# Mutating a nanobody against a DUF3303 protein

The target was a DUF3303 domain-containing protein from the TACK group.

Target sequence: MGSSPTRPIRGMFNKSLDGIWEGVMMPTYVYIVFYKLKYMTEEEEEKARKQWTEIIEKWPAKVRLLGVFDHAWGTNYNGFLMLESDSMDAFAEFWKWFRDQIRWYITDTYTIISLRR

Starting nanobody, numbered sequentially along the chain: EVQLVESGGGLVQPGGSLRLSCAASGFNLYGFLYIGWVRRAPGKGEELVARLSALNGRTSYADSVKGRFTISADISKNTAYLQMNSLRVEDTAVYYCARGYDYPGGSRDYFDYWGQGTLVTVSS

This is the structural model for those sequences.
Amino acid sequence: MGSSPTRPIRGMFNKSLDGIWEGVMMPTYVYIVFYKLKYMTEEEEEKARKQWTEIIEKWPAKVRLLGVFDHAWGTNYNGFLMLESDSMDAFAEFWKWFRDQIRWYITDTYTIISLRR
Amino acid sequence: EVQLVESGGGLVQPGGSLRLSCAASGFNLYGFLYIGWVRRAPGKGEELVARLSALNGRTSYADSVKGRFTISADISKNTAYLQMNSLRVEDTAVYYCARGYDYPGGSRDYFDYWGQGTLVTVSS
């Protein structure tokens, strides 16, 4: 029984006390973030490398990086990220923070949002 | 603060075995992080001998050690291991544990934090 205002999207089917039911499920959202990269010099590659050391140090616990994938053949994108969170709000907060830091070389993104079964 | 501390080095005869440990602190093994073992022999450059992805357990090995060395991790102890079997004199080196990660546009062989190393000597 959830006291939180978070509403379940999928798998909501519980019953509760006295023949009246209230069910709560905590969905996990999965994000597939396709990206394009600018063409980078060796100096810019070093800049990105140093920047990512700081990004990893400050990475928020509420958003989990599942993988970084080279190539997205069949699309116009250079690759994609897979991420997950238990709240879309957590992802939105993360995305504002993350995008501002990397937009100098990750020039275009397209995000597909799904639910983990 | 990120730290990696290697242990388990020592003197061993050819054909022997050793297990190196790499205790991590200041971060948890997770997601896109990987642990590498890099060795430096006298008069030679650095060689990445083994790599383990924390996410999916995938491993890779240098040709010089395939079939003899095995990298593993115990997530509950935040520790990585290198099991070295059938040791040869040419395996003599200082062995370093190092942390790496993949990122968009990044190099697979970049390591941002290194341990202080543990000496392995293979000699009769």
């Amino acid at each position: 029984m959830g006291s939180s205002p978070t509403r379940p999207i999928r798998g909501m089917f519980n019953k509760s006390l006295d023949g009246i039911w209230e069910g709560v499920m905590m969905p996990t959202y999965v994000y597939i973030v396709f990206y394009k990269l600018k063409y980078m010099t060796e100096e810019e590659e070093e800049k990105a490398r140093k920047q990512w050391t700081e990004i990893i140090e400050k990475w928020p616990a509420k958003v989990r990086l599942l993988g970084v994938f080279d190539h997205a053949w069949g699309t116009n994108y250079n690759g994609f990220l897979m991420l997950e969170s238990d709240s879309m709000d957590a992802f939105a907060e993360f995305w504002k923070w993350f995008r501002d830091q990397i937009r100098w070389y990750i020039t275009d993104t397209y995000t597909i949002i799904s639910l983990r079964r | 603060e990120v730290q990696l501390v290697e242990s388990g080095g020592g003197l061993v005869q050819p054909g022997g075995s050793l297990r190196l440990s790499c205790a991590a602190s200041g971060f948890n093994l997770y997601g896109f992080l990987y642990i590498g073992w890099v060795r430096r022999a006298p008069g030679k450059g650095e060689e990445l001998v083994a790599r383990l992805s924390a996410l999916n357990g995938r491993t890779s090995y240098a040709d010089s050690v395939k079939g003899r060395f095995t990298i593993s991790a115990d997530i509950s102890k935040n520790t990585a291991y290198l099991q070295m079997n059938s040791l040869r004199v040419e395996d003599t080196a200082v062995y370093y544990c190092a942390r790496g990660y993949d990122y968009p546009g990044g190099s697979r062989d970049y390591f941002d934090y290194w341990g202080q190393g543990t000496l392995v000597t293979v000699s009769s």

Every structure and effect described here came from computational prediction of the interface, not from measurement.

## Round 1: F32V/P104M/Y110W

F32V/P104M/Y110W gave a poorer predicted binder than the starting design, which remained the baseline. In the nanobody's CDR1 loop, Phe32 had rested on the target's Ile56 and Leu65. In CDR3, Tyr110 lay against target Arg49, while Pro104 nestled among target Tyr35, Trp52, Val68, Leu81 and Ile106. The variant could not be placed reliably, leaving the responsible mutation unknown.

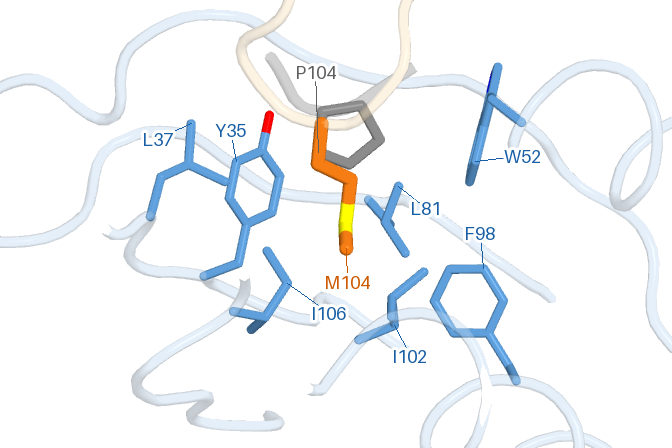
P104M near target Tyr35, Trp52 and Leu81, with the old side chain gray, the new one orange and target residues blue. These views use one predicted model apiece and draw its polar contacts as dashes; the description keeps to bonds found in a majority of the models.

## Round 2: F32I/Y103E/S107E

F32I/Y103E/S107E was predicted to diminish binding. The binder's Tyr103 had covered Ala48, Arg49 and Trp52 on a target helix, whereas Ser107 had no stable partner. No trustworthy pose emerged, but trading rings at 32 and 103 for isoleucine and charged glutamate plausibly cost hydrophobic packing.

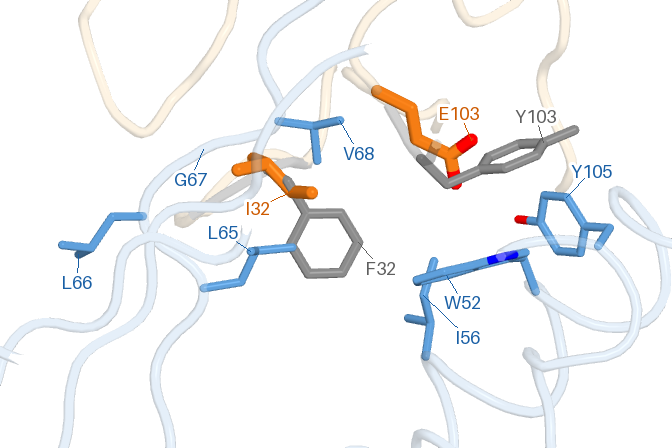
Y103E and F32I overlaid on the baseline pose, near target Trp52, Ile56 and Leu65.

## Round 3: G31W/P104I/D112N

G31W/P104I/D112N also produced a poorer predicted binder. Gly31 and Asp112 had only grazed the target's Leu65 and Thr53, respectively. Bulky tryptophan or the loss of proline's rigidity may have disturbed the loops, though the modelled complex was too uncertain to tell.

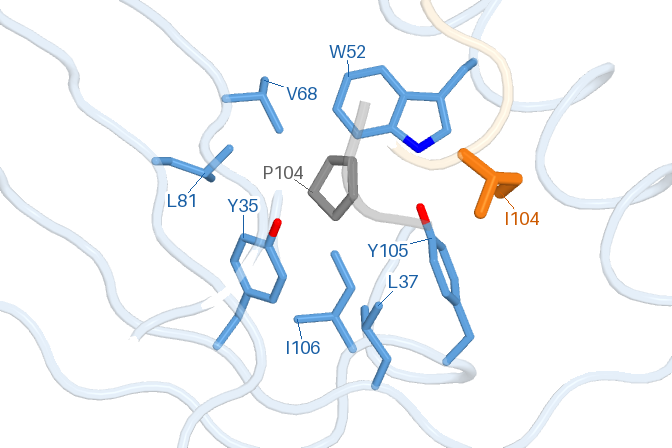
P104I overlaid on the baseline pose, among target Tyr35, Trp52 and Val68.

## Round 4: G31S/Y101V/P104L

G31S/Y101V/P104L left predicted binding about the same, so the baseline stayed. Tyr101 had touched target Trp52 and Ile56 and hydrogen-bonded to Thr53; in a shifted pose, Val101 met target Arg49 instead. Leu104 occupied proline's hydrophobic pocket and reached target Phe98 and Ile102, while Ser31 found no lasting partner. The binder's Tyr103 picked up target Met40 and Glu45, but Leu55 and Asp102 left target Leu66 and Val68. Gains and losses apparently cancelled.

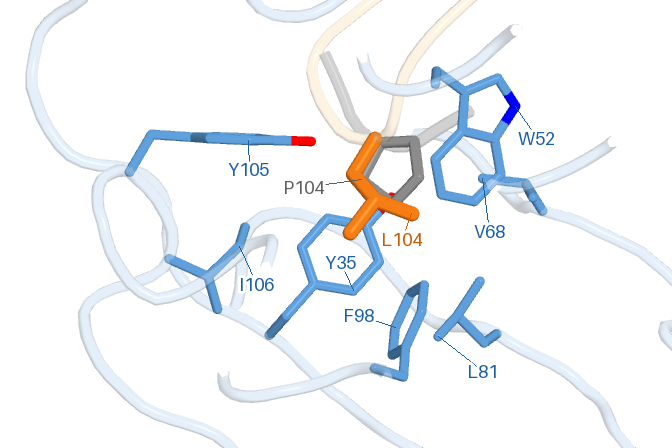
P104L among target Tyr35, Trp52, Leu81 and Phe98.

## Round 5: Y110F/D112K

Y110F/D112K was predicted to diminish binding. It removed a hydroxyl beside target Arg49 and reversed a charge near target Thr53. Lysine might be unwelcome close to that arginine, but there was no dependable pose to support the idea.

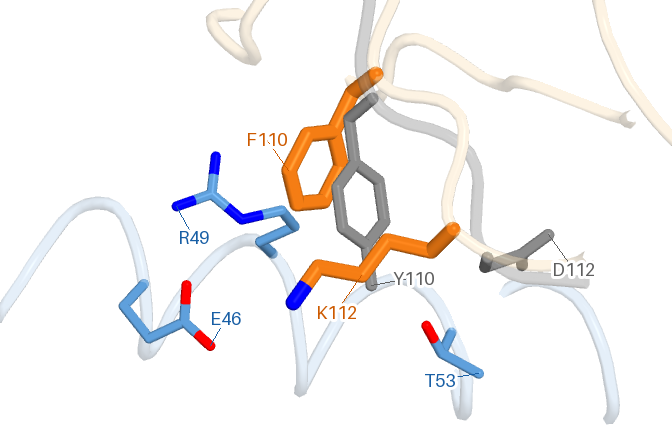
Y110F and D112K overlaid on the baseline pose, beside target Glu46, Arg49 and Thr53.

## Round 6: Y101I/Y110D/Y113Q

Y101I/Y110D/Y113Q made a far better predicted binder and became the baseline. Ile101 gave up tyrosine's hydrogen bonds but fitted against target Thr53 and Ile56. Asp110 replaced packing against target Arg49 with a salt bridge, and Gln113 made no steady contact.

Elsewhere, Phe32 gained target Trp52 and Val68, and Leu55 gained target Leu65. Charge pairing and a closer CDR1 fit could both have helped, but the mutations' contributions could not be separated.

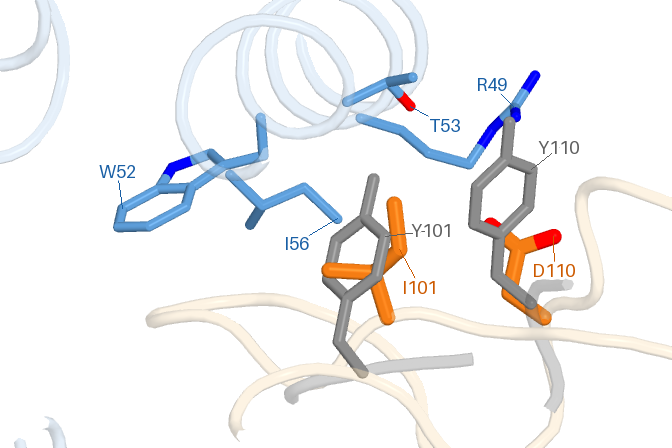
Y101I and Y110D beside target Arg49, Trp52, Thr53 and Ile56.

## Round 7: F32L/L55D/G105Y

With F32L/L55D/G105Y, the nanobody was a far poorer predicted binder and had no convincing pose. Phe32 had spanned target Trp52, Ile56, Trp59, Leu65 and Val68, while Leu55 in CDR2 met target Leu65 and Leu66. A smaller side chain and a new charge probably suited this greasy surface badly. Tyr105 also added bulk to the binder where glycine had skimmed target Leu37.

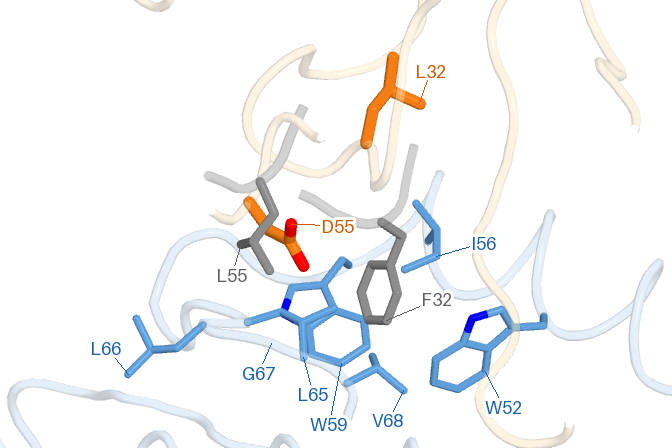
F32L and L55D near target Trp52, Leu65 and Leu66.

## Round 8: Y30G/F32V/D110Y

Y30G/F32V/D110Y was predicted to diminish binding. Val32 reached only target Leu65 and Gly67, much less than the ring had covered, and Gly30 lost a glancing contact with target Ile56. Tyr110 still lay against target Arg49 but could not form the salt bridge. The binder's Leu55 also left target Leu65, and Asp112 lost its hydrogen bond to target Thr53. Any of these losses may have contributed.

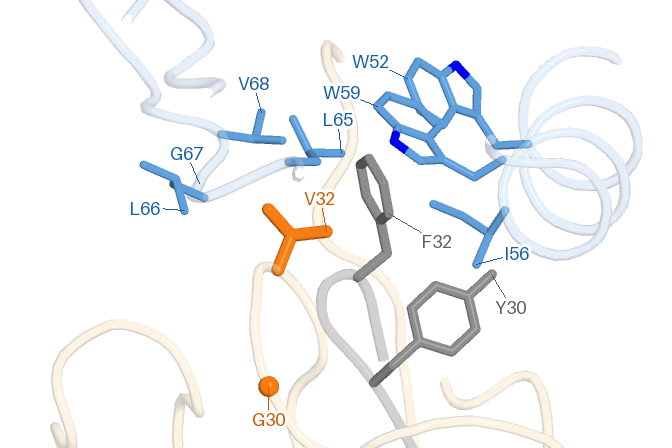
F32V and Y30G near target Ile56, Leu65 and Gly67.

## Round 9: F32Y/L33F

F32Y/L33F was predicted to boost binding, and both mutations were carried forward. Tyr32 let go of target Trp52 and Val68 but kept Ile56, Trp59 and Leu65, adding a hydrogen bond to the Leu65 backbone. Where Leu33 had touched only target Ile56, Phe33 also reached Thr53 and Glu57.

The binder's Arg99 formed a salt bridge with target Glu57 and Ile101 gained target Trp52, although Asp110 lost its bridge to target Arg49. Broader helix coverage and the new polar contacts seemingly outweighed the losses.

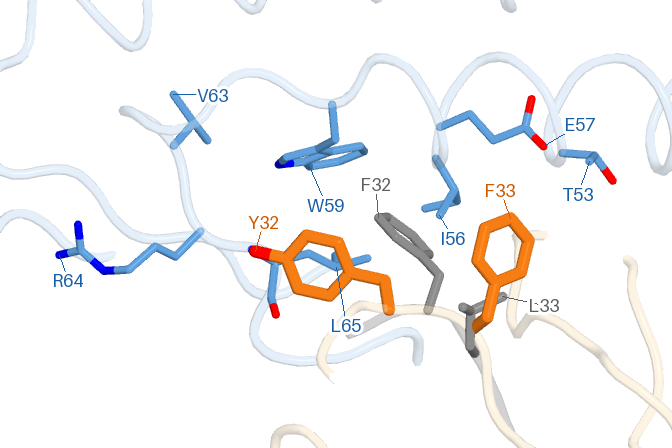
F32Y and L33F beside target Ile56, Glu57, Trp59 and Leu65.

## Round 10: Y32I/I101V/D102L

Y32I/I101V/D102L yielded a much poorer predicted binder. It removed the hydrogen-bonding ring at 32, shortened the side chain facing target Trp52 and Ile56, and replaced the aspartate beside target Val68. Thinner packing was a possible cause, though the new contacts could not be established.

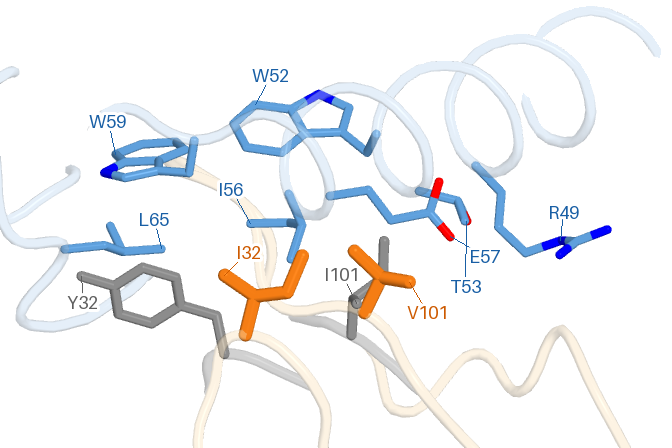
Y32I and I101V overlaid on the baseline pose, near target Trp52, Ile56 and Leu65.

## Round 11: I101Y/Y103F

I101Y/Y103F was predicted to diminish binding sharply. Locally, little looked amiss: Tyr101 kept isoleucine's partners and added hydrogen bonds to target Trp52 and Thr53, while Phe103 still covered target Ala48, Arg49 and Trp52. In CDR1, however, Tyr32 lost target Trp59 and its bond to the Leu65 backbone, and Phe33 lost target Thr53. The new CDR3 arrangement may have come at the neighboring loop's expense.

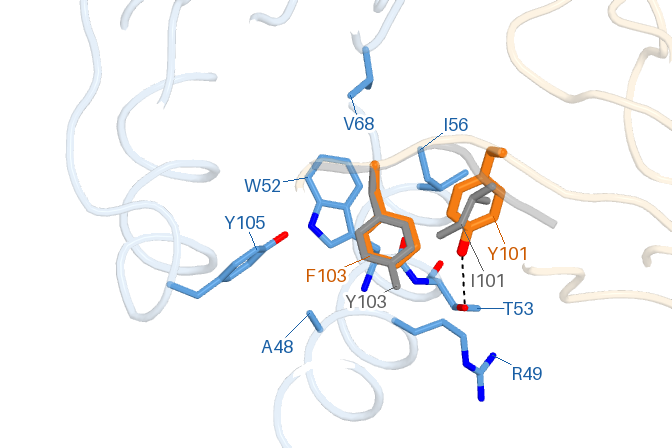
Y103F and I101Y beside target Ala48, Arg49, Trp52 and Thr53.

## Round 12: Y103F/P104I/D112E

The Y103F/P104I/D112E variant was a poorer predicted binder. Phe103 kept tyrosine's partners, but Ile104 lost target Val68 and Ile106, and its backbone hydrogen bond moved from target Tyr105 to Tyr35. Glu112 merely brushed target Thr53, where aspartate had made a hydrogen bond. Gains elsewhere, including Asp110's restored salt bridge to target Arg49, apparently did not compensate.

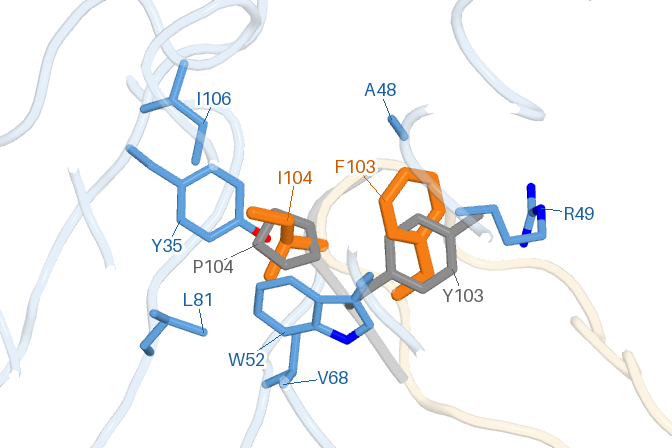
P104I and Y103F among target Tyr35, Trp52, Val68 and Ile106.

## Round 13: R99E/P104E/G105H

R99E/P104E/G105H was predicted to diminish binding greatly, and the complex could not be modelled with confidence. Glu99 put a like charge where arginine had paired with target Glu57, and Glu104 brought a carboxylate to a position buried among hydrophobic residues. Either could have been costly, as could histidine's bulk at binder position 105.

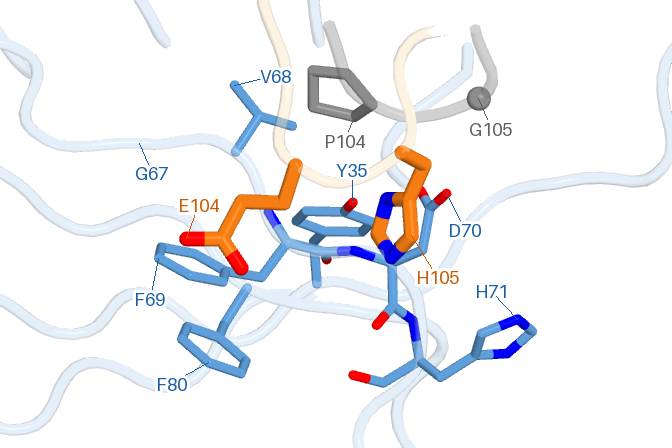
P104E and G105H overlaid on the baseline pose, near target Tyr35, Val68 and Asp70.

## Round 14: Y32E/I101F/G105K

Y32E/I101F/G105K gave a far poorer predicted binder whose placement was uncertain. Charges replaced the ring against target Ile56, Trp59 and Leu65 and the glycine near target Leu37. Stripping water from charged groups at such nonpolar sites is usually expensive, which may explain the result; Phe101's share was unclear.

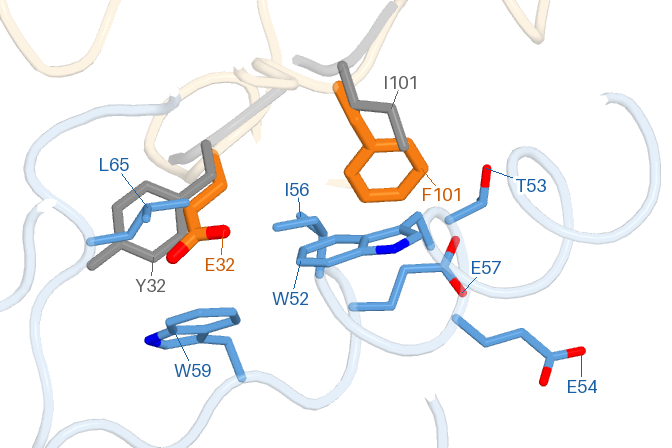
Y32E and I101F overlaid on the baseline pose, near target Trp52, Ile56 and Trp59.

## Round 15: I101Y/Y103F/D110Y

I101Y/Y103F/D110Y was predicted to boost binding and became the baseline. Tyr101 lay along target Trp52, Thr53 and Ile56, Phe103 added target Tyr105, and Tyr110 took over the contact with target Arg49. The backbones of binder Asp102 and Gly105 gained hydrogen bonds to target Trp52 and Tyr35, respectively, while Pro104 lost target Leu81 and its bond to target Tyr105.

Only D110Y separated this variant from that of round 11, so it turned a large loss into a gain in this setting. Its own contact did not explain why. Perhaps it helped CDR3 settle without displacing CDR1, whose contacts survived this time.

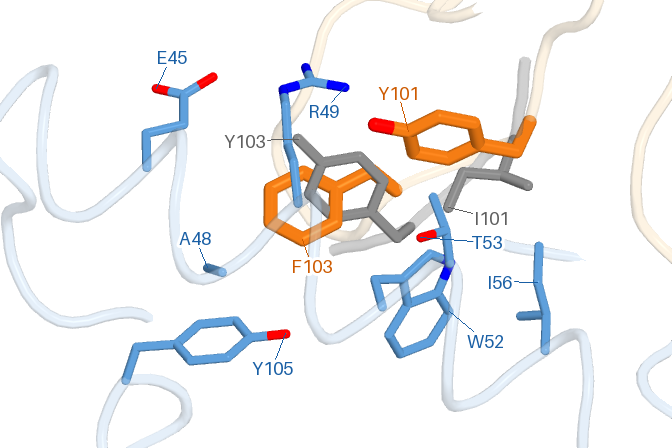
Y103F and I101Y beside target Arg49, Trp52, Ile56 and Tyr105.

## Round 16: F33L/Y101V/D102F

F33L/Y101V/D102F made a much poorer predicted binder and was dropped. It shrank the rings covering the target helix around Thr53 and Ile56 and put a large one in place of Asp102, beside target Trp52 and Val68. Lost packing and crowding were both plausible, but no reliable pose distinguished them.

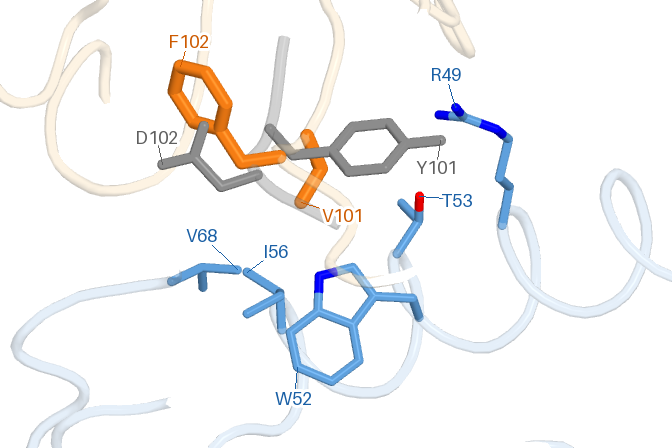
Y101V and D102F near target Trp52, Thr53, Ile56 and Val68.

## What this target wants from a binder

The best design came from round 15 and was a far better predicted binder than the start. It carried F32Y/L33F/Y103F/Y113Q, with positions 101 and 110 back at their original tyrosines.

Final sequence: EVQLVESGGGLVQPGGSLRLSCAASGFNLYGYFYIGWVRRAPGKGEELVARLSALNGRTSYADSVKGRFTISADISKNTAYLQMNSLRVEDTAVYYCARGYDFPGGSRDYFDQWGQGTLVTVSS

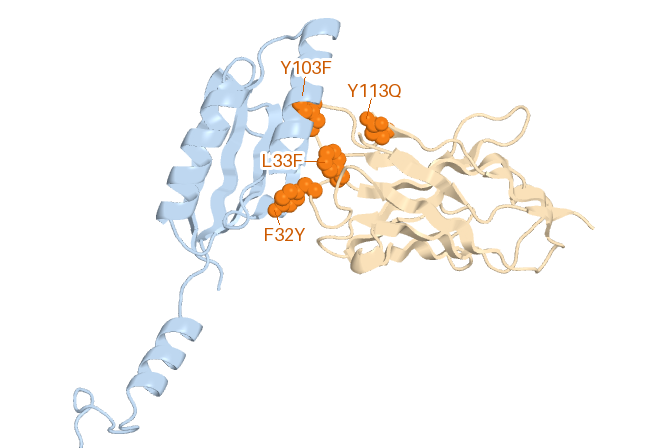
The final complex, with the target pale blue, the binder pale orange and side chains that differ from the start as orange spheres.

The predictions favored aromatic coverage of the target helix from Ala48 to Glu57 and the hydrophobic surface beside it. In CDR1, that meant Tyr32, which also hydrogen-bonded to the target's Leu65 backbone, together with Phe33. In CDR3, it meant a ring at 103 against target Arg49 and Trp52, with Arg99 supplying a positive partner for target Glu57.

Binder positions 101 and 110 appeared to be best chosen together. Isoleucine with aspartate and tyrosine with tyrosine both featured in improved designs, whereas the variant combining Tyr101 with Asp110 fared badly. The pocket around target Tyr35 and Trp52 seemed to call for a nonpolar residue at 104: proline was retained, flanked by Asp102 and Gly105, and leucine was tolerated in one combination.

The predictions disfavored designs that removed the ring at 32, put bulk at 105, or introduced negative charges at 32, 55, 99, 103 or 104. Those mutations always came with others, so these are patterns rather than isolated effects. Extra hydrogen bonds alone were no guarantee of better predicted binding, and the favored designs kept CDR1 and CDR3 seated on the target together.